Nanobody recognition of a ricin B lectin domain-containing protein

The target, a ricin B lectin domain-containing protein from Streptosporangiales: MRTSSKTTAVVVTALTVLSLSPAASSQAVASSAGPGRAHVNGATGMCLAVGGGEVKAGKPVIQWPCIGSKAQRWIHRSDRRLVNVKTGLCLAIGRGEKKQGKVAIQWPCTDGGLAQEWVYDGMQRLRNRATGMCLAIGSGEKLKGKKAIQWPCKITSEQAWFRR

The starting nanobody, numbered sequentially along its chain: QVQLQESGGGLVQAGGSLRLSCAASGSISSFGLMGWYRQAPGKLRELVAAISSSDGTDYADSVKGRFTISRDNAKNTVYLQMNSLKAEDTAVYYCNAISPGYGTVLEYWGQGTQVTVSS

Modelled complex:
Amino acid sequence: MRTSSKTTAVVVTALTVLSLSPAASSQAVASSAGPGRAHVNGATGMCLAVGGGEVKAGKPVIQWPCIGSKAQRWIHRSDRRLVNVKTGLCLAIGRGEKKQGKVAIQWPCTDGGLAQEWVYDGMQRLRNRATGMCLAIGSGEKLKGKKAIQWPCKITSEQAWFRR
Amino acid sequence: QVQLQESGGGLVQAGGSLRLSCAASGSISSFGLMGWYRQAPGKLRELVAAISSSDGTDYADSVKGRFTISRDNAKNTVYLQMNSLKAEDTAVYYCNAISPGYGTVLEYWGQGTQVTVSS
């Protein structure tokens, strides 16, 4: 006689209900534990960067030749913020302003608010959730230090950003 | 060095269909973007359709609903299915591919294939 077969560990079967929690999606997020990634512009081959790795709120984000520095690496968090590895600041469109050509900046990361939320679409474009616009290097110009801007989303290589 | 070779162009009556193919001499899975451009006589080359490495697609407004871009990585080929063709679709169609590297961008073009739509 074995009462130890007490399928009260069948509480485990209640676990099947708990498995509704999308563990797979959580694990996908958790698996991104690396030191961040470069985001390489499709038109210019340059990396999204904070110049000099300067920890300064409001500093424009630029493109720069890819040199492997932490100032060119970004963590794309599960809350859709892009956090610079060197500075700890978030990529932002100031006040979520829907102005074409507005420069993207780094800013202290905030809880909530869509102006710091960025999503990749299927065309490798980074869309700002506050403005609906795409991160771009204007005219695909191969000028180091050129500021990244927001622009209406188009099928252009200057709005494509490839993670490395 | 990857080469792109277009095929499937030709003469077709308005309202007809054609399927263009762009065969690459190497793997296309590493390309970040591939697409089709077209150029009519006396006009600038214009983007028609694009497909990303993650199979996202987008189209010029003039062809939405009529053209479909797709790819087959096993065959290293990108396709453009063109339905409900119109005279204004007459052009040379070019395949394009972009392989952005670390600090560089490699861009490839095919030689073009003529599409002629007659009434």
């Amino acid at each position: 006689m074995r009462t130890s077969s007490k399928t009260t560990a069948v509480v485990v079967t209640a676990l099947t209900v708990l498995s509704l929690s999308p563990a797979a999606s959580s694990q996908a997020v958790a698996s991104s534990a690396g030191p961040g990634r470069a985001h390489v512009n499709g038109a210019t081959g340059m990396c999204l960067a904070v110049g000099g790795g300067e920890v300064k709120a409001g500093k424009p984000v630029i493109q720069w030749p890819c040199i492997g520095s932490k100032a060119q690496r970004w963590i794309h968090r599960s809350d859709r913020r892009l956090v610079n590895v060197k500075t700890g600041l978030c990529l932002a469109i100031g006040r979520g302003e829907k102005k074409q050509g507005k420069v993207a900046i780094q800013w202290p990361c905030t809880d909530g608010g869509l102006a710091q939320e960025w999503v990749y679409d299927g065309m490798q474009r980074l869309r700002n959730r506050a403005t609906g616009m795409c991160l771009a290097i204007g005219s695909g110009e191969k000028l180091k230090g050129k500021k990244a801007i927001q622009w209406p989303c188009k099928i252009t290589s200057e709005q494509a950003w490839f993670r490395r | 060095q990857v080469q792109l070779q277009e095929s499937g162009g030709g003469l077709v009556q308005a309202g007809g269909s054609l399927r263009l193919s762009c065969a690459a001499s190497g793997s296309i899975s590493s390309f970040g973007l591939m697409g089709w451009y077209r150029q009519a006589p006396g006009k600038l080359r214009e983007l028609v359709a694009a497909i990303s490495s993650s199979d996202g697609t987008d189209y010029a407004d003039s062809v939405k609903g009529r053209f479909t871009i797709s790819r087959d990585n096993a065959k290293n080929t990108v396709y453009l299915q063109m339905n409900s063709l119109k005279a204004e679709d007459t052009a040379v169609y070019y395949c394009n591919a972009i392989s952005p590297g670390y600090g560089t961008v490699l861009e490839y073009w095919g030689q073009g294939t003529q599409v002629t739509v007659s009434s």

All structures and outcomes here were computed predictions, and none was confirmed by experiment.

1. Ala50Thr + Tyr59Ile was predicted to be damaging relative to the starting nanobody, which remained the template, the best design so far. In the binder's CDR2, Ala50 had grazed target Met123 and Ile155, and Tyr59 had only brushed Ile155. The variant could not be placed confidently on the target, and such faint original contacts did not reveal which change was responsible.

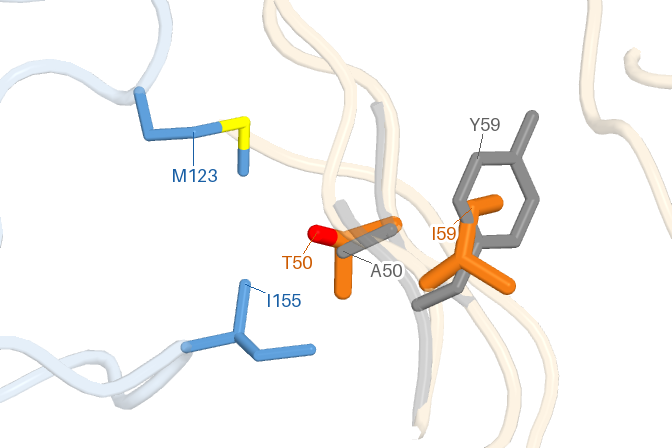
Ala50Thr + Tyr59Ile overlaid on the earlier pose, with old side chains in gray, new ones in orange, and target Met123 and Ile155 in blue. These views use one predicted model apiece and draw its polar contacts as dashes; a bond that most other predictions lack is treated as absent in the text.

2. Ser52Gly + Tyr102Arg was less likely to bind, by the model, and was dropped. Ser52 in CDR2 had hydrogen-bonded to the backbone of target Gly122 and rested against Met123, while Tyr102 in CDR3 lay against target Cys66 and Arg164. No reliable complex emerged. Either the loss of the serine hydroxyl or a new positive charge near Arg164 could have accounted for this.

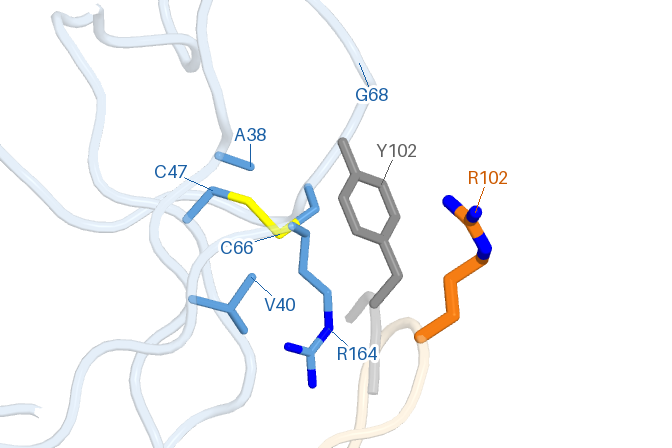
Tyr102Arg overlaid on the earlier pose, near target Val40, Cys47, Cys66 and Arg164.

3. The predicted effect of Leu33Gly + Gly101Ile was negative, and the template stood. Leu33 in CDR1 had made a hydrophobic contact with target Phe162, and Gly101 in CDR3 had skimmed target Val40, Gly45 and Arg164. The variant's placement was uncertain. Removing the leucine side chain probably left Phe162 less covered, although the added bulk at binder position 101 may also have mattered.

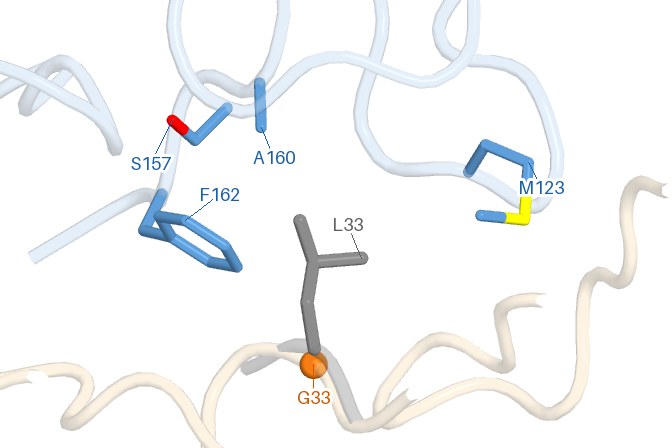
Leu33Gly overlaid on the earlier pose, with target Met123, Ser157, Ala160 and Phe162.

4. Leu33Trp + Ser54Thr was predicted to be advantageous and became the template. Where leucine had met only target Phe162, Trp33 lay against Met123, Thr156, Ser157, Ala160 and Phe162 and hydrogen-bonded to the Met123 backbone. In CDR2, Thr54 lost the serine's hydrogen bond to the backbone of target Gly122. The binder also shifted, and its Val105 settled against target Gly45. Tryptophan, with a broad ring system and a hydrogen-bond donor, was the likelier source of the gain, although the changes were not tested separately.

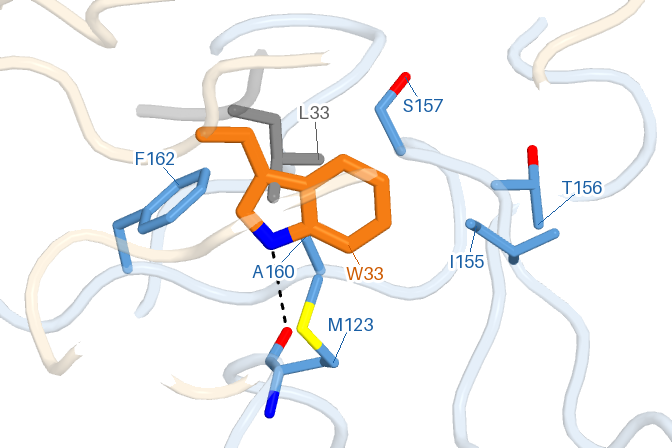
Leu33Trp among target Met123, Ile155, Thr156, Ser157, Ala160 and Phe162.

5. Ser53Gly + Asp58Lys was far less likely to bind, by the model, and was set aside. Both changes lay in CDR2. Ser53 had scarcely reached target Gln124, whereas Asp58 had formed a salt bridge with target Arg125 and leaned on Met123 and Ile155. The model found no dependable arrangement for the variant. Charge reversal was the more plausible cause, since lysine would be expected to repel Arg125.

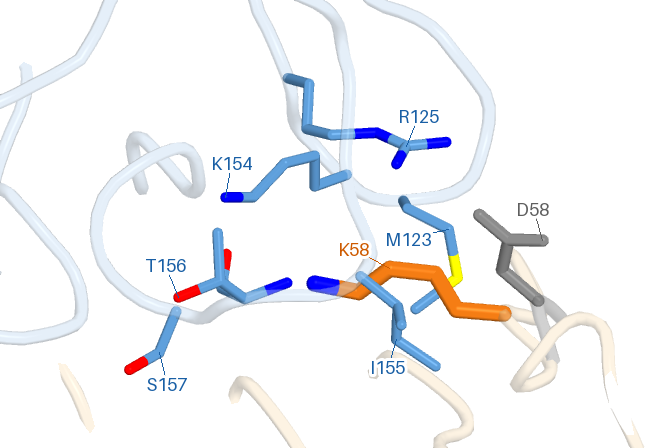
Asp58Lys overlaid on the earlier pose, beside target Met123, Arg125, Lys154 and Ile155.

6. Asp58Met alone had a strongly negative predicted effect and was not kept. Methionine could in principle have suited the nonpolar side chains of target Met123 and Ile155, but it could not replace the salt bridge to Arg125. No confident complex resulted, suggesting that losing the carboxylate was costly even without a reversal of charge.

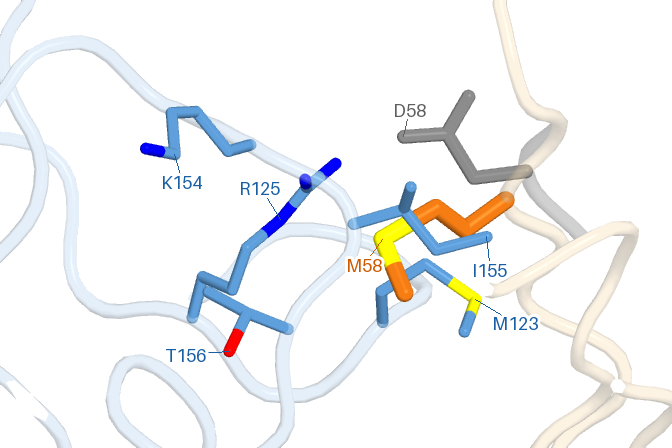
Asp58Met overlaid on the earlier pose, with target Met123, Arg125 and Ile155.

7. Ile98Asp + Leu106Ile was predicted to be severely damaging, leaving the template as it was. In CDR3, Ile98 had rested on target Gly42 and Phe162, while Leu106 had no consistent partner on the target. The variant's binding mode was unresolved. A carboxylate is costly to strip of water beside a nonpolar ring, which made Ile98Asp the main suspect, though an effect of Leu106Ile on loop shape could not be excluded.

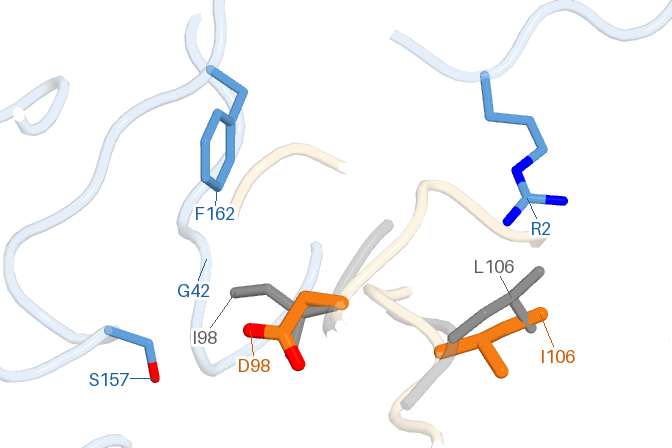
Ile98Asp + Leu106Ile overlaid on the earlier pose, near target Gly42, Ser157 and Phe162.

8. With Trp33Glu + Pro100Val, the predicted effect was strongly negative, and neither change was retained. Trp33 had covered the target patch between Met123 and Phe162. Pro100 in CDR3 had also touched Phe162, and its backbone had hydrogen-bonded to target Arg164. The variant could not be positioned reliably. Glutamate probably suited this largely nonpolar patch poorly, and losing proline may have loosened CDR3 as well.

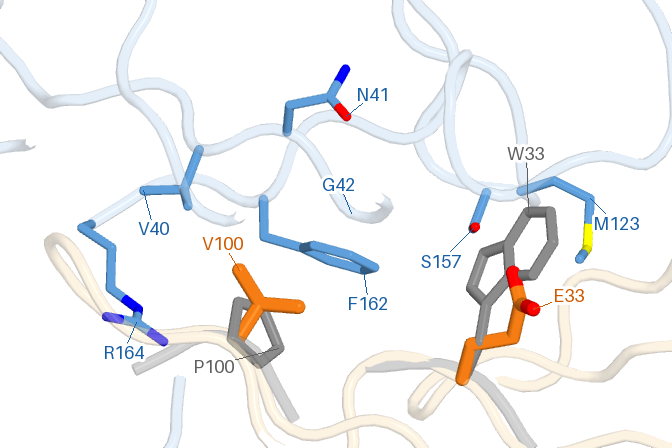
Trp33Glu + Pro100Val overlaid on the earlier pose, with target Val40, Met123, Phe162 and Arg164.

9. Trp33Leu + Val105Ser was much less likely to bind, by the model, and was discarded. Leucine lacked the reach of tryptophan and its hydrogen-bond donor for target Met123, while serine put a small polar group where Val105 in CDR3 had met target Gly45. No convincing placement was found. Because the starting nanobody had formed a modelled interface with Leu33, the change at 105 may have added to the loss.

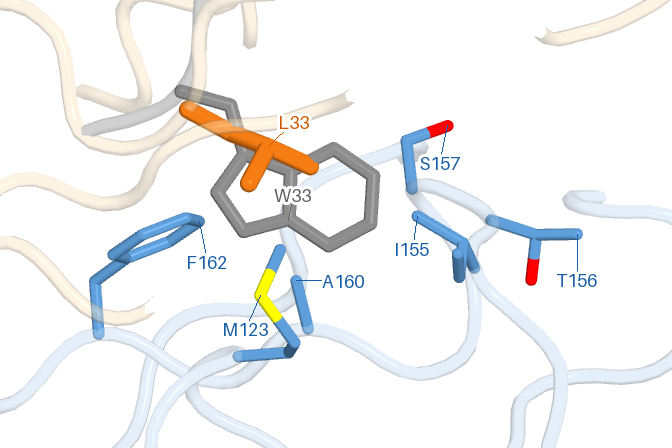
Trp33Leu facing target Met123, Thr156, Ser157, Ala160 and Phe162.

10. Asp58Glu was predicted to be damaging and was not adopted. Glu58 kept the salt bridge to target Arg125 and the contacts with Met123 and Ile155, and it added a bridge to Arg127. However, it also came close to the like charge of target Asp121. Elsewhere, binder Pro100 gained contact with target Gly42, and binder Val105 left target Gly45. Negative charge alone therefore seemed insufficient, perhaps because the shorter aspartate reached Arg125 without the same repulsion.

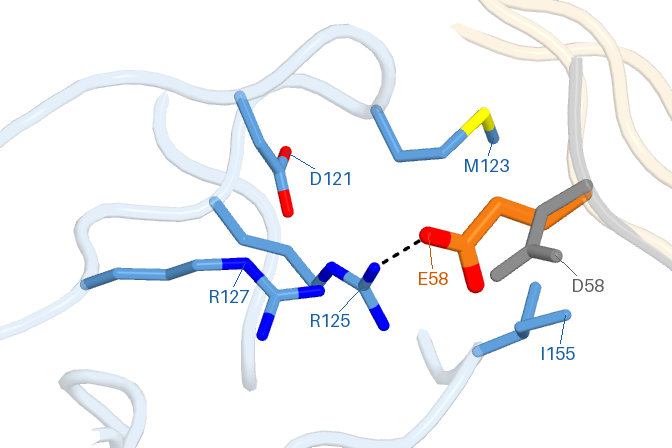
Asp58Glu with the earlier binder overlaid on the new pose, beside target Asp121, Arg125 and Arg127.

11. Thr104Gly made the nanobody more likely to bind, by the model, and entered the template. In CDR3, Thr104 had only grazed target Gly45, whereas Gly104 formed a backbone hydrogen bond to target Arg164. The backbone of Gly32 in CDR1 also gained a hydrogen bond to target Gln124. Glycine permits conformations that a branched residue resists, so it may have let the loop turn its main chain toward the target.

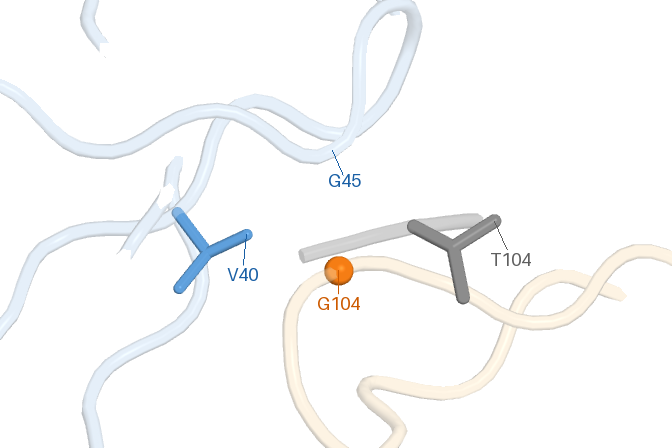
Thr104Gly near target Val40 and Gly45.

12. For Pro100Ile the predicted effect was negative, so proline stayed. Isoleucine preserved the contact with target Phe162 and reached Val40 too. Elsewhere, however, binder Gly32 and Ser53 lost hydrogen bonds to target Gln124, and binder Ile98 came away from Phe162. The compact proline ring may have held CDR3 in a shape that let the rest of the interface sit properly.

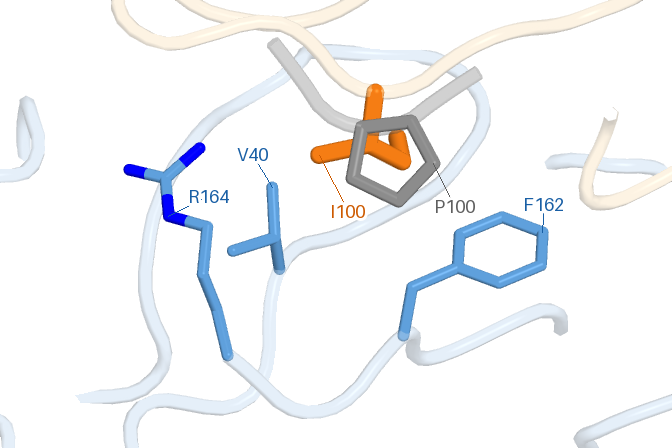
Pro100Ile with target Val40, Phe162 and Arg164.

13. Gly103Tyr was predicted to be tolerated, faring about the same as the template, and was not carried forward. Like glycine, tyrosine at this CDR3 position made only glancing contact with target Gly45 and Arg164. Binder Ile98 gained contact with target Gly42, and the backbone of binder Tyr102 hydrogen-bonded to Arg164, without net benefit. The new ring apparently had room but little to engage.

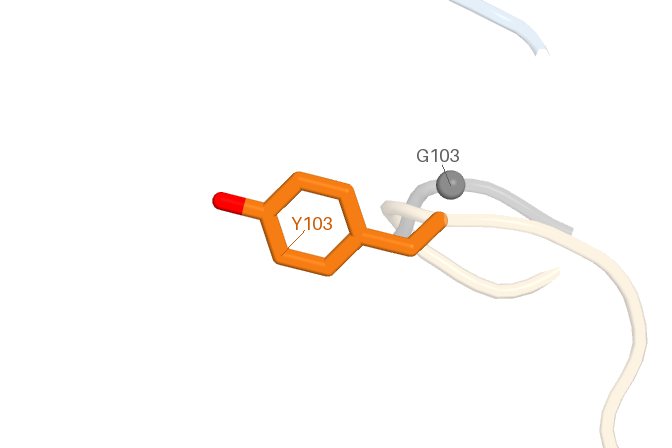
Gly103Tyr, with no target residue close enough to be drawn.

14. Trp33Asn left the nanobody far less likely to bind, by the model, and tryptophan was retained. Asparagine could also donate a hydrogen bond, but was too small to span target Met123, Thr156, Ser157, Ala160 and Phe162 as tryptophan had. The variant had no well-defined placement. This single change isolated the importance of Trp33 and suggested that a donor needed the accompanying aromatic surface.

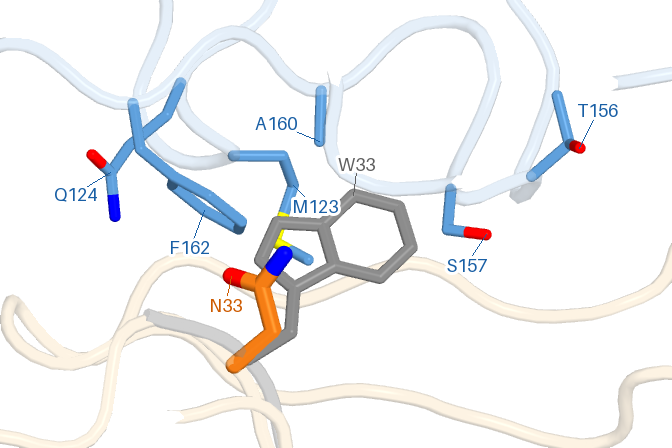
Trp33Asn overlaid on the earlier pose, among target Met123, Gln124, Thr156, Ser157, Ala160 and Phe162.

15. The predicted effect of Tyr59Val + Gly101Val was positive, and both changes joined the template. Val59 in CDR2 just brushed target Ile155, as tyrosine had. Val101 in CDR3 made slight contact with target Arg164 and, in this prediction, lacked the glycine's backbone hydrogen bond to it. Elsewhere, binder Ser52 gained a hydrogen bond to target Gln124, and binder Gly56 bonded backbone to backbone with target Gly122. The valines' own contacts did not explain the gain, which may have been indirect.

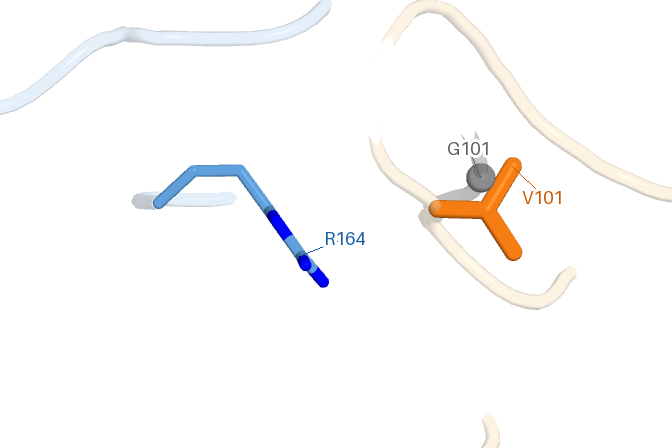
Gly101Val beside target Arg164.

16. Tyr102Glu + Glu107Lys, both in CDR3, was predicted to be advantageous and became the template. Glu107 had made no lasting contact with the target, but Lys107 lay against target Ala43 and hydrogen-bonded to its backbone. Binder Thr54 also gained contact with target Gln124. Glu102, like the tyrosine it replaced, hardly reached target Arg164 and formed no salt bridge. The lysine contact offered the most direct explanation, although longer-range attraction between Glu102 and Arg164 could have contributed.

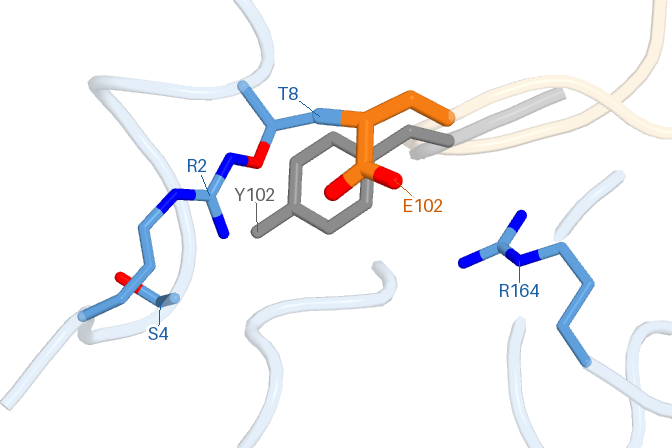
Tyr102Glu with the earlier binder overlaid on the new pose, near target Arg2, Ser4, Thr8 and Arg164.

17. Asp58Ile was predicted to be highly damaging, and the template was unchanged. Isoleucine still lay against target Met123 and Ile155, but the salt bridge to Arg125 was gone. Target Ile155 also gained contact with binder Trp33 and lost it with binder Ala50. With the local packing largely preserved, the result pointed to the missing charge pair, consistent with the lysine and methionine variants.

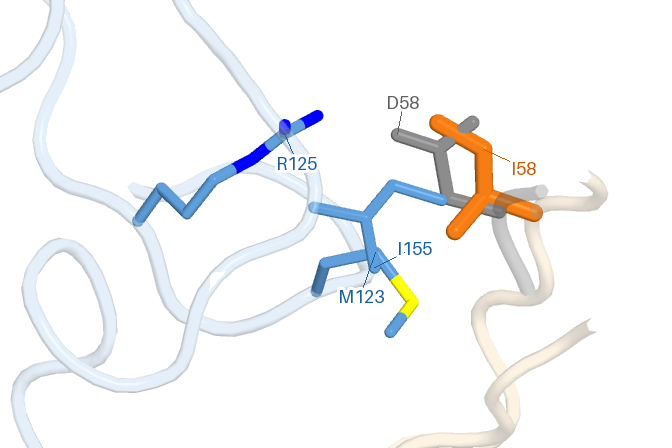
Asp58Ile with target Met123, Arg125 and Ile155.

18. Trp33Phe + Gly56Gln had a strongly negative predicted effect and was not kept. Of the tryptophan's target partners, Phe33 retained only Phe162, and it could not hydrogen-bond to Met123. In CDR2, Gln56 touched target Gly122 but lost the glycine's backbone hydrogen bond to it. Binder Ser52 lost its bond to target Gln124, and binder Thr54 lost both its bond to Gly122 and its contact with Gln124. A smaller ring and a disturbed CDR2 turn may each have played a part.

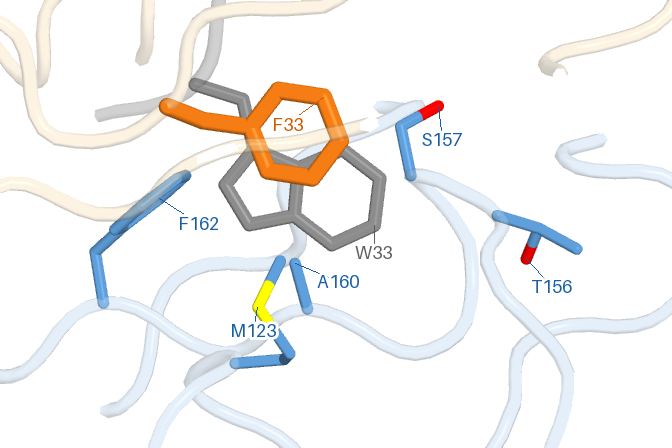
Trp33Phe facing target Met123, Thr156, Ser157, Ala160 and Phe162.

The best overall was design 16, which carried Leu33Trp + Ser54Thr + Tyr59Val + Gly101Val + Tyr102Glu + Thr104Gly + Glu107Lys. By the model, it was far more likely to bind than the starting nanobody, and its interface was predicted with confidence.

Its sequence was: QVQLQESGGGLVQAGGSLRLSCAASGSISSFGWMGWYRQAPGKLRELVAAISSTDGTDVADSVKGRFTISRDNAKNTVYLQMNSLKAEDTAVYYCNAISPVEGGVLKYWGQGTQVTVSS

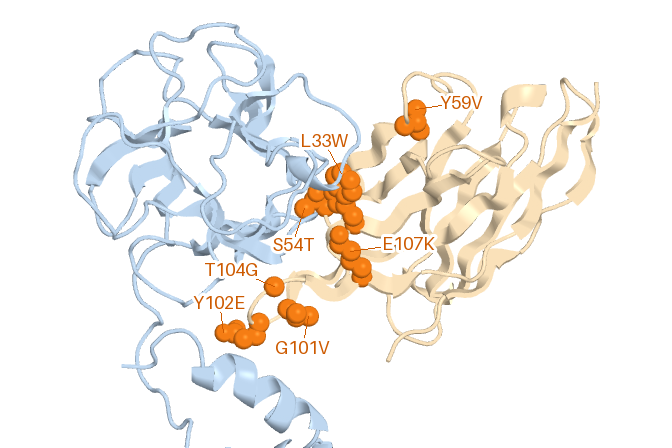
The whole final complex, with the target in pale blue, the binder in pale orange and the side chains that differ from the start as orange spheres.

The predictions favored a binder anchored by Trp33 and Asp58. Tryptophan covered target Met123, Thr156, Ser157, Ala160 and Phe162 while bonding to the Met123 backbone. Every design that replaced it fared far worse, although only asparagine was tested alone. Position 58 called for a short acidic side chain opposite target Arg125: glutamate was predicted to be damaging, and the designs with nonpolar or positive residues there were far worse than their templates.

Around these anchors, the favored binder matched each part of the target in kind. Its nonpolar Ile98, Pro100 and Val105 gathered around target Phe162, and its Leu47 and Ala50 met target Ile155. Its small Gly32, Ser52, Ser53, Thr54 and Gly56 supplied hydrogen bonds to the target stretch from Gly122 to Gln124. In the final complex, the backbone of binder Val101 bonded to target Arg164, and binder Lys107 reached target Ala43.

The predictions left the most room for change in CDR3, at positions 101 to 104 and 107, with glycine preferred to threonine at 104. They argued against shrinking Trp33, altering the charge or length of Asp58, or exchanging Pro100 for a branched residue. On the weaker evidence of paired changes, they also argued against putting charged or polar side chains beside target Phe162 and against disturbing the small hydrogen-bonding residues of CDR2.